Biochemist: An arginine on the target, a Streptomyces deazaflavin-dependent oxidoreductase of the nitroreductase family, offers both charge and a long surface to pack against.

The target sequence is: MTAEQDGDRDGTAEVALSPADWVARQAELYESSGGTKGTTQLGVPCLLMDYVGRRSGTVRRTVLMYGRDGEDYLIVASNGGSDRPPLWYLNLQANPEVQLRVETERFGAVAATLPAEEKARVWPGLVELFPRYGEYQAGTERDIPVVRLTRT

Our 94-residue minibinder starts as: KIDIRAIKFYKLPKKEVEKIIKDYGLEKFKDDILSIVKDIKKLKKKPDKKLEKKIYKKLEKFEEKVDKDGRKKLKDVVFMLKADFLDILIWHAQ

Backbone model:
């Protein structure tokens, strides 16, 4: 029987942590510290994103490296180079309104996948930020989406 | 020479990692690099919380040594080993 955690919108329900869930622990540290701890991966700045799960309708939380384009934030749906997009990306396609924490500031935003020419414009800067993005793209036939987060 | 920032160490045979170490003059840190790569490959095969913590500790200690050494190529190696580790963590989280 597979029963998901029911009804816990802030993600505090207790589950035994799997060996591969340290990213979730970073998200918990980021939020519980008010944006003063857990704010980088590999020295790259991260944001905390709350989004609506398309299947469950519950609020989910993740931590993501981000780039900037003017006042907007850019996140990359690379899923570590996998041929499948990350689940948060699929959820944003259904429910693009999110809540962000960027360090100590928390605010609403709207997600939109960049069209190809806009991705091409920002991609070199994202690879400079985290060079592995170049390798992820080279290793898959999937065009890795770049998502713009615009503060509302 | 292959750019270090294009390398996925965990996908290379040990001998090729050793060749990269030699080609870039990094022999002082050979044991550190090989040890971390070996553990990341092991983690890829099977999730293991104790091994995750061990790799974190090894990366942290190696980064301290590299910071003292100061060479950019070693900083690049640390960065790419951390990226390798993150790849595996993300892979298992899916």

How do they meet?

Structural biologist: All structures and binding outcomes here are computational predictions, and none has been measured. That arginine, R132, forms salt bridges with binder D84 and D87 on helix 4. The same helix lies against target L42, F130 and W22. I compare each step with the best design so far.

Biochemist: What does R5→Y + F79→Y do?

Structural biologist: It is predicted to weaken binding. Beforehand, the binder's loop residue R5 grazes target P131, while F79 on helix 4 packs against L42, F130 and P131. The variant has no reliable pose, so I cannot apportion blame. Neither mutation is kept.

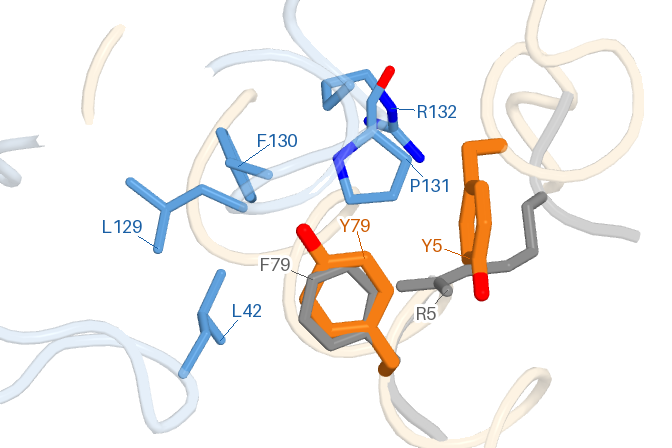
R5→Y + F79→Y overlaid on the earlier pose near target L42, P131 and R132, with old side chains gray, new ones orange and target residues blue. Here and below, any dashes link polar atoms that lie close in one sampled model; a bond that most other predictions lack is treated as absent in the text.

Biochemist: And Y56→L, on helix 3?

Structural biologist: Predicted binding weakens, so tyrosine stays. Its ring rests on target W22, whereas the leucine variant cannot be placed confidently. Perhaps the tryptophan needs a broad aromatic partner.

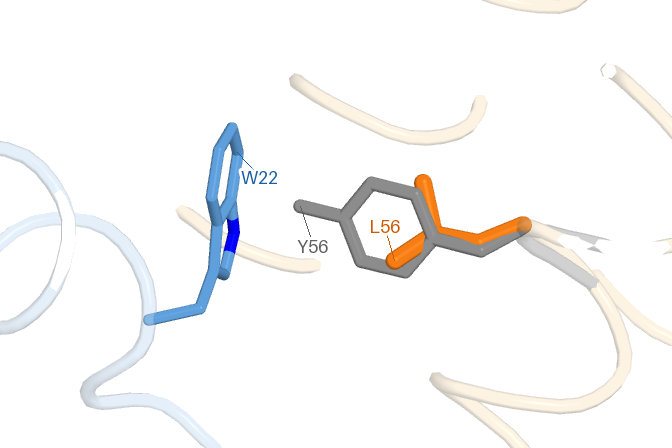
Y56→L overlaid on the earlier pose beside target W22.

Biochemist: What about K49→R on that helix?

Structural biologist: That is expected to weaken binding and is dropped. Lysine lies against target P19; arginine preserves the charge but leaves the pose uncertain. Its bulkier tip may fit poorly.

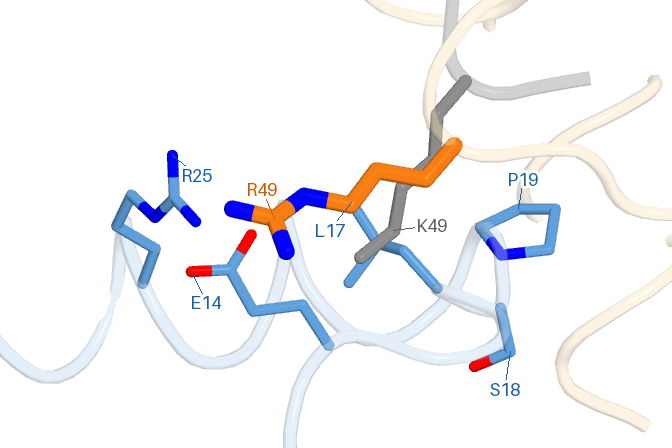
K49→R near target S18, P19 and R25.

Biochemist: And K49→S?

Structural biologist: Predicted binding is about unchanged, and we retain lysine. Serine makes no lasting contact, suggesting that touching P19 from here is dispensable. Elsewhere, binder W91 gains target S82 while binder K8 leaves R132.

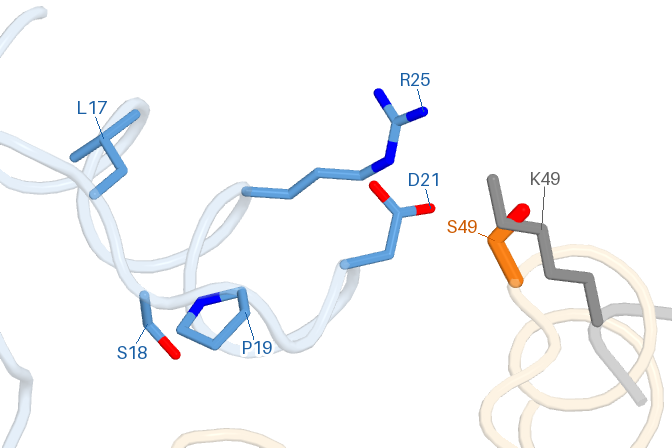
K49→S near target P19 and D21.

Biochemist: How does K82→W on helix 4 fare?

Structural biologist: The prediction is weaker binding, so it is discarded. Lysine packs against target L42, but tryptophan yields no dependable pose. A rigid double ring may be too large where a flexible chain fits.

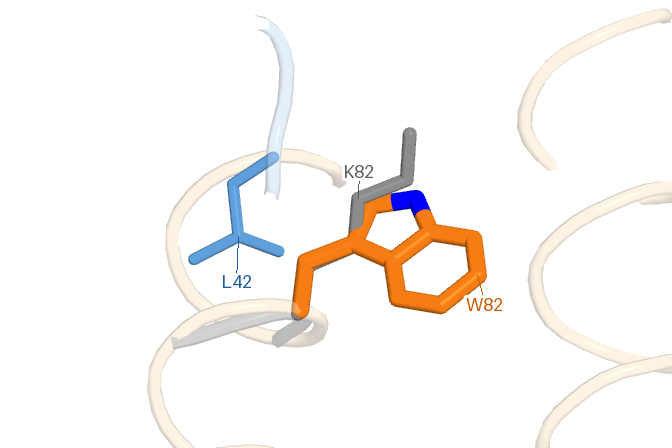
K82→W overlaid on the earlier pose beside target L42.

Biochemist: What about F79→Y + F85→L?

Structural biologist: This pair is predicted to strengthen binding and becomes the best design so far. Binder Y79 gives up phenylalanine's contacts with F130 and P131, but still packs against target L42 and hydrogen-bonds to its backbone. Position 85 makes no consistent contact either way. Binder W91 also gains a bond to target G80's backbone. The new hydroxyl plausibly helps, though neither mutation is tested alone.

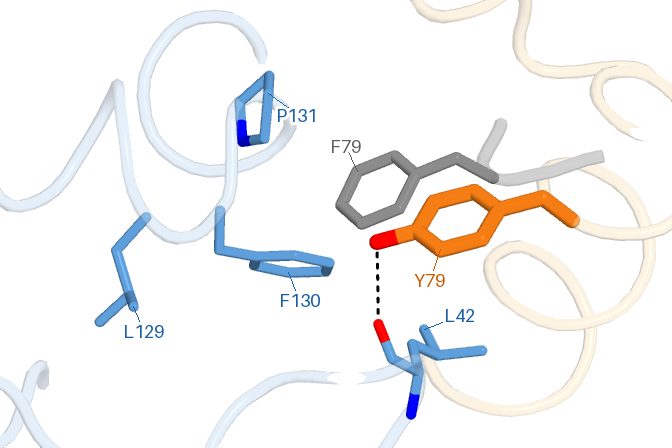
F79→Y near target L42, F130 and P131.

Biochemist: Next, Y56→S + I90→L?

Structural biologist: Modelled binding weakens sharply, and both are rejected. Binder Y56 had covered target W22, and I90 on helix 4 had packed against target N79 and G80. No trustworthy pose remains. Losing the ring fits the Y56→L result, but the change at 90 could contribute.

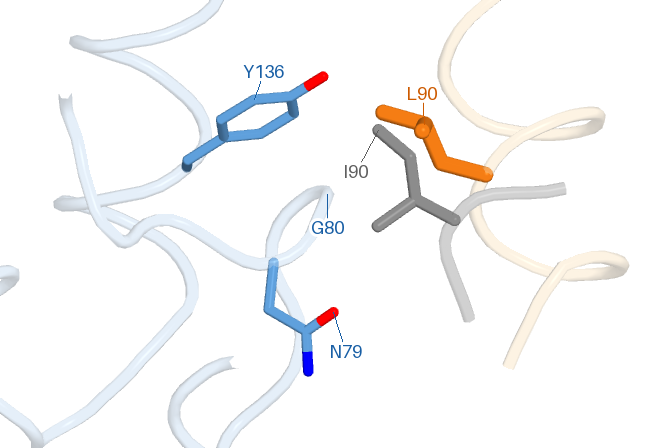
I90→L near target N79, G80 and Y136.

Biochemist: And K49→G + W91→H?

Structural biologist: They are predicted to weaken binding greatly, so neither stays. Binder K49 only brushes target P19 and D21, whereas W91 on helix 4 bonds to the backbone of target N79 and G80 and packs against G80 and S82. The variant's placement is unresolved. Histidine may cover that loop poorly, and glycine may loosen helix 3.

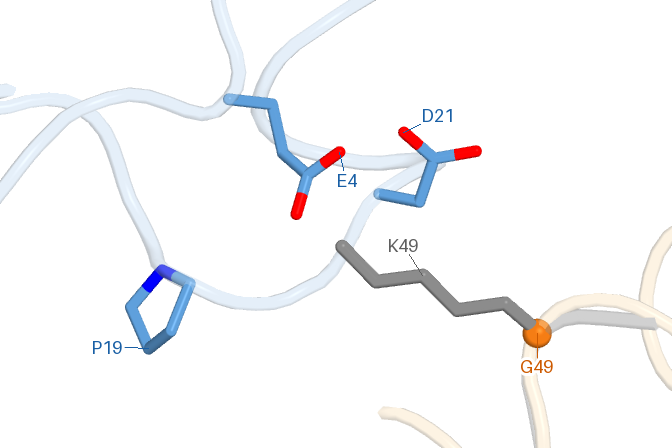
K49→G overlaid on the earlier pose near target P19 and D21.

Biochemist: What happens with K8→Q, in the binder's opening loop?

Structural biologist: It is predicted to strengthen binding, and we carry it forward. Lysine lies against target E135 and Y136; glutamine packs against R132 instead. Removing a positive charge near that arginine may help.

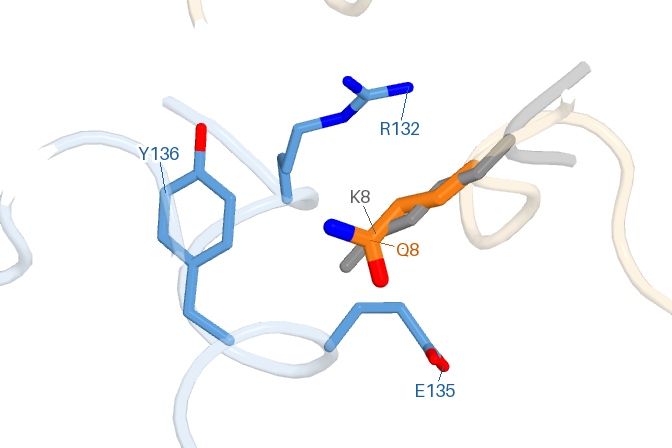
K8→Q near target R132, E135 and Y136.

Biochemist: And the loop mutation P13→S?

Structural biologist: Computed binding strengthens, so serine is adopted. Neither residue holds a target contact, and the binder loses A83's backbone bond to R132 and I90's packing on G80. The contacts do not explain the gain.

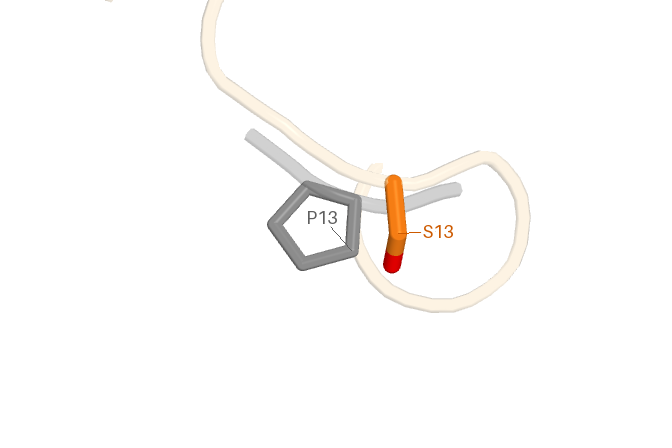
P13→S, with no target residue close enough to draw.

Biochemist: What about A93→M, at the end of helix 4?

Structural biologist: Stronger binding is predicted, making this the best design so far. By now alanine has no steady partner, nor does methionine. Binder R5 gains a hydrogen bond to target L129's backbone, so the benefit may be indirect.

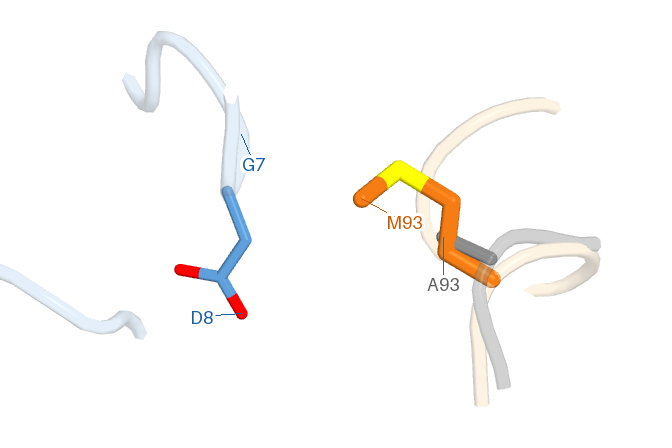
A93→M near target G7 and D8, with the old binder overlaid on the new pose.

Biochemist: How about D69→S + Q94→D?

Structural biologist: That is expected to weaken binding substantially and is set aside. Position 69 on helix 3 has no stable contact before or after. The binder's terminal Q94 hydrogen-bonds to target S82 and packs against R84; aspartate retains only the bond. Binder Y56 also leaves target S18 and P19.

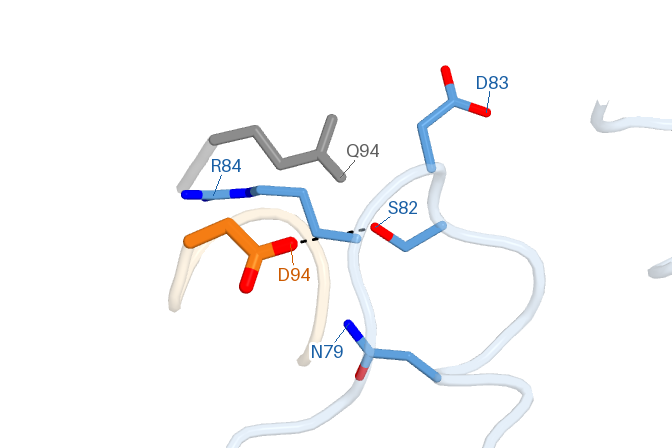
Q94→D near target S82, D83 and R84.

Biochemist: And L86→F + Q94→D?

Structural biologist: Predicted binding weakens markedly, so we keep neither. L86 on helix 4 touches target M1, P19 and W22; in a shifted pose, phenylalanine meets W22, Q41, L42 and M65. Binder D94 trades S82 and R84 for target L87, and binder Y56 loses W22. This step cannot separate the mutations.

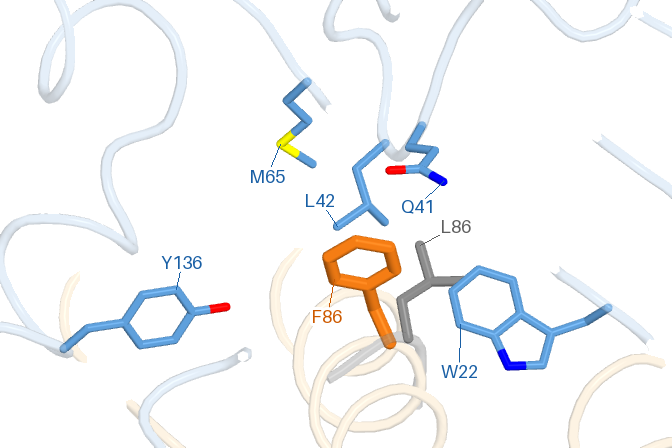
L86→F near target W22, Q41, L42 and M65, with the old binder overlaid on the new pose.

Biochemist: What does D23→E + Q94→D give?

Structural biologist: Much weaker predicted binding, and it is dropped. Position 23 on helix 1 has no lasting contact in either form. The pose moves, and binder D94 keeps the packing against target R84 but loses the S82 bond.

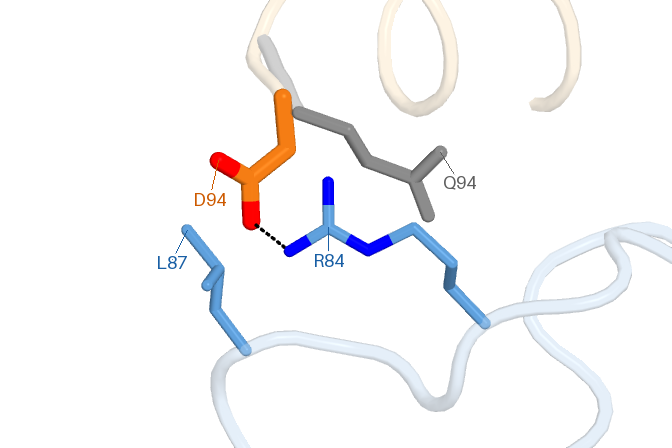
Q94→D near target R84 and L87, with the old binder overlaid on the new pose.

Biochemist: And Q94→D alone?

Structural biologist: It is predicted to weaken binding severely, so glutamine stays. Aspartate loses the S82 bond and scarcely reaches target R84, while binder Y56 loses W22 and R5 loses L129. This mutation could therefore account for the losses in the pairs containing it. Despite the nearby arginine, a short acid seems unsuitable, perhaps because target D83 is also close.

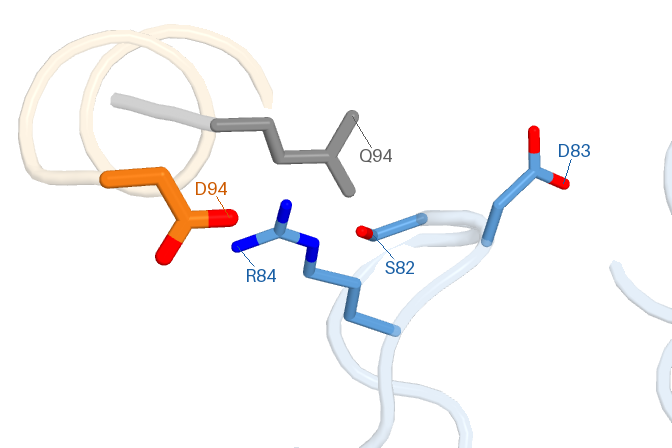
Q94→D near target S82, D83 and R84.

Biochemist: What about V78→Y + L86→F?

Structural biologist: Together they are predicted to strengthen binding, and both are kept. Position 78 on helix 4 has no steady target contact either way. F86 gives up leucine's contacts with target M1 and P19 but stays on W22. The pose shifts, bringing binder D3 onto P131, Y79 onto G43 and K82 onto L42. Aromatic packing may help, but neither mutation can claim sole credit.

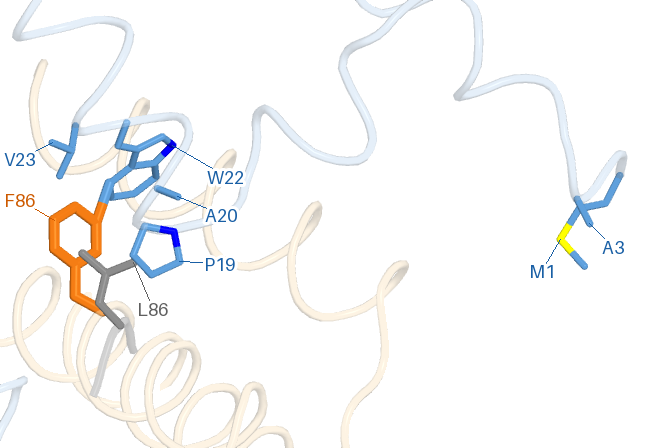
L86→F near target M1, P19 and W22.

Biochemist: Which design is best overall?

Structural biologist: That one, with a confidently modelled interface and far stronger predicted binding than the start. It carries K8→Q + P13→S + V78→Y + F79→Y + F85→L + L86→F + A93→M.

Its sequence is: KIDIRAIQFYKLSKKEVEKIIKDYGLEKFKDDILSIVKDIKKLKKKPDKKLEKKIYKKLEKFEEKVDKDGRKKLKDVYYMLKADLFDILIWHMQ

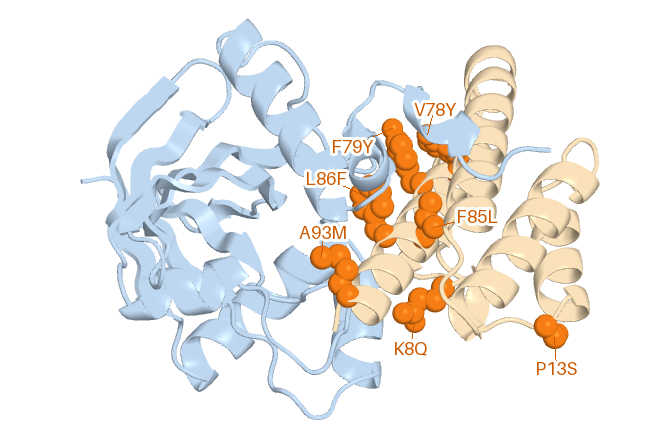
The final complex, with target pale blue, binder pale orange and side chains differing from the start as orange spheres.

Biochemist: So what does this target want?

Structural biologist: The predictions favor a binder that meets target R132 with acids at 84 and 87, never varied here, and with backbone hydrogen bonds from loop positions 5 and 7. They favor aromatic rings at 56 and 86 against W22, and tyrosine at 79 with a flexible lysine at 82 against L42. Binder I90 and W91 supply hydrophobic bulk and a hydrogen bond along the target's N79–S82 loop, while neutral glutamine suits 8 and 94. They argue against aspartate at 94, tryptophan at 82, arginine at 49 and losing the ring at 56.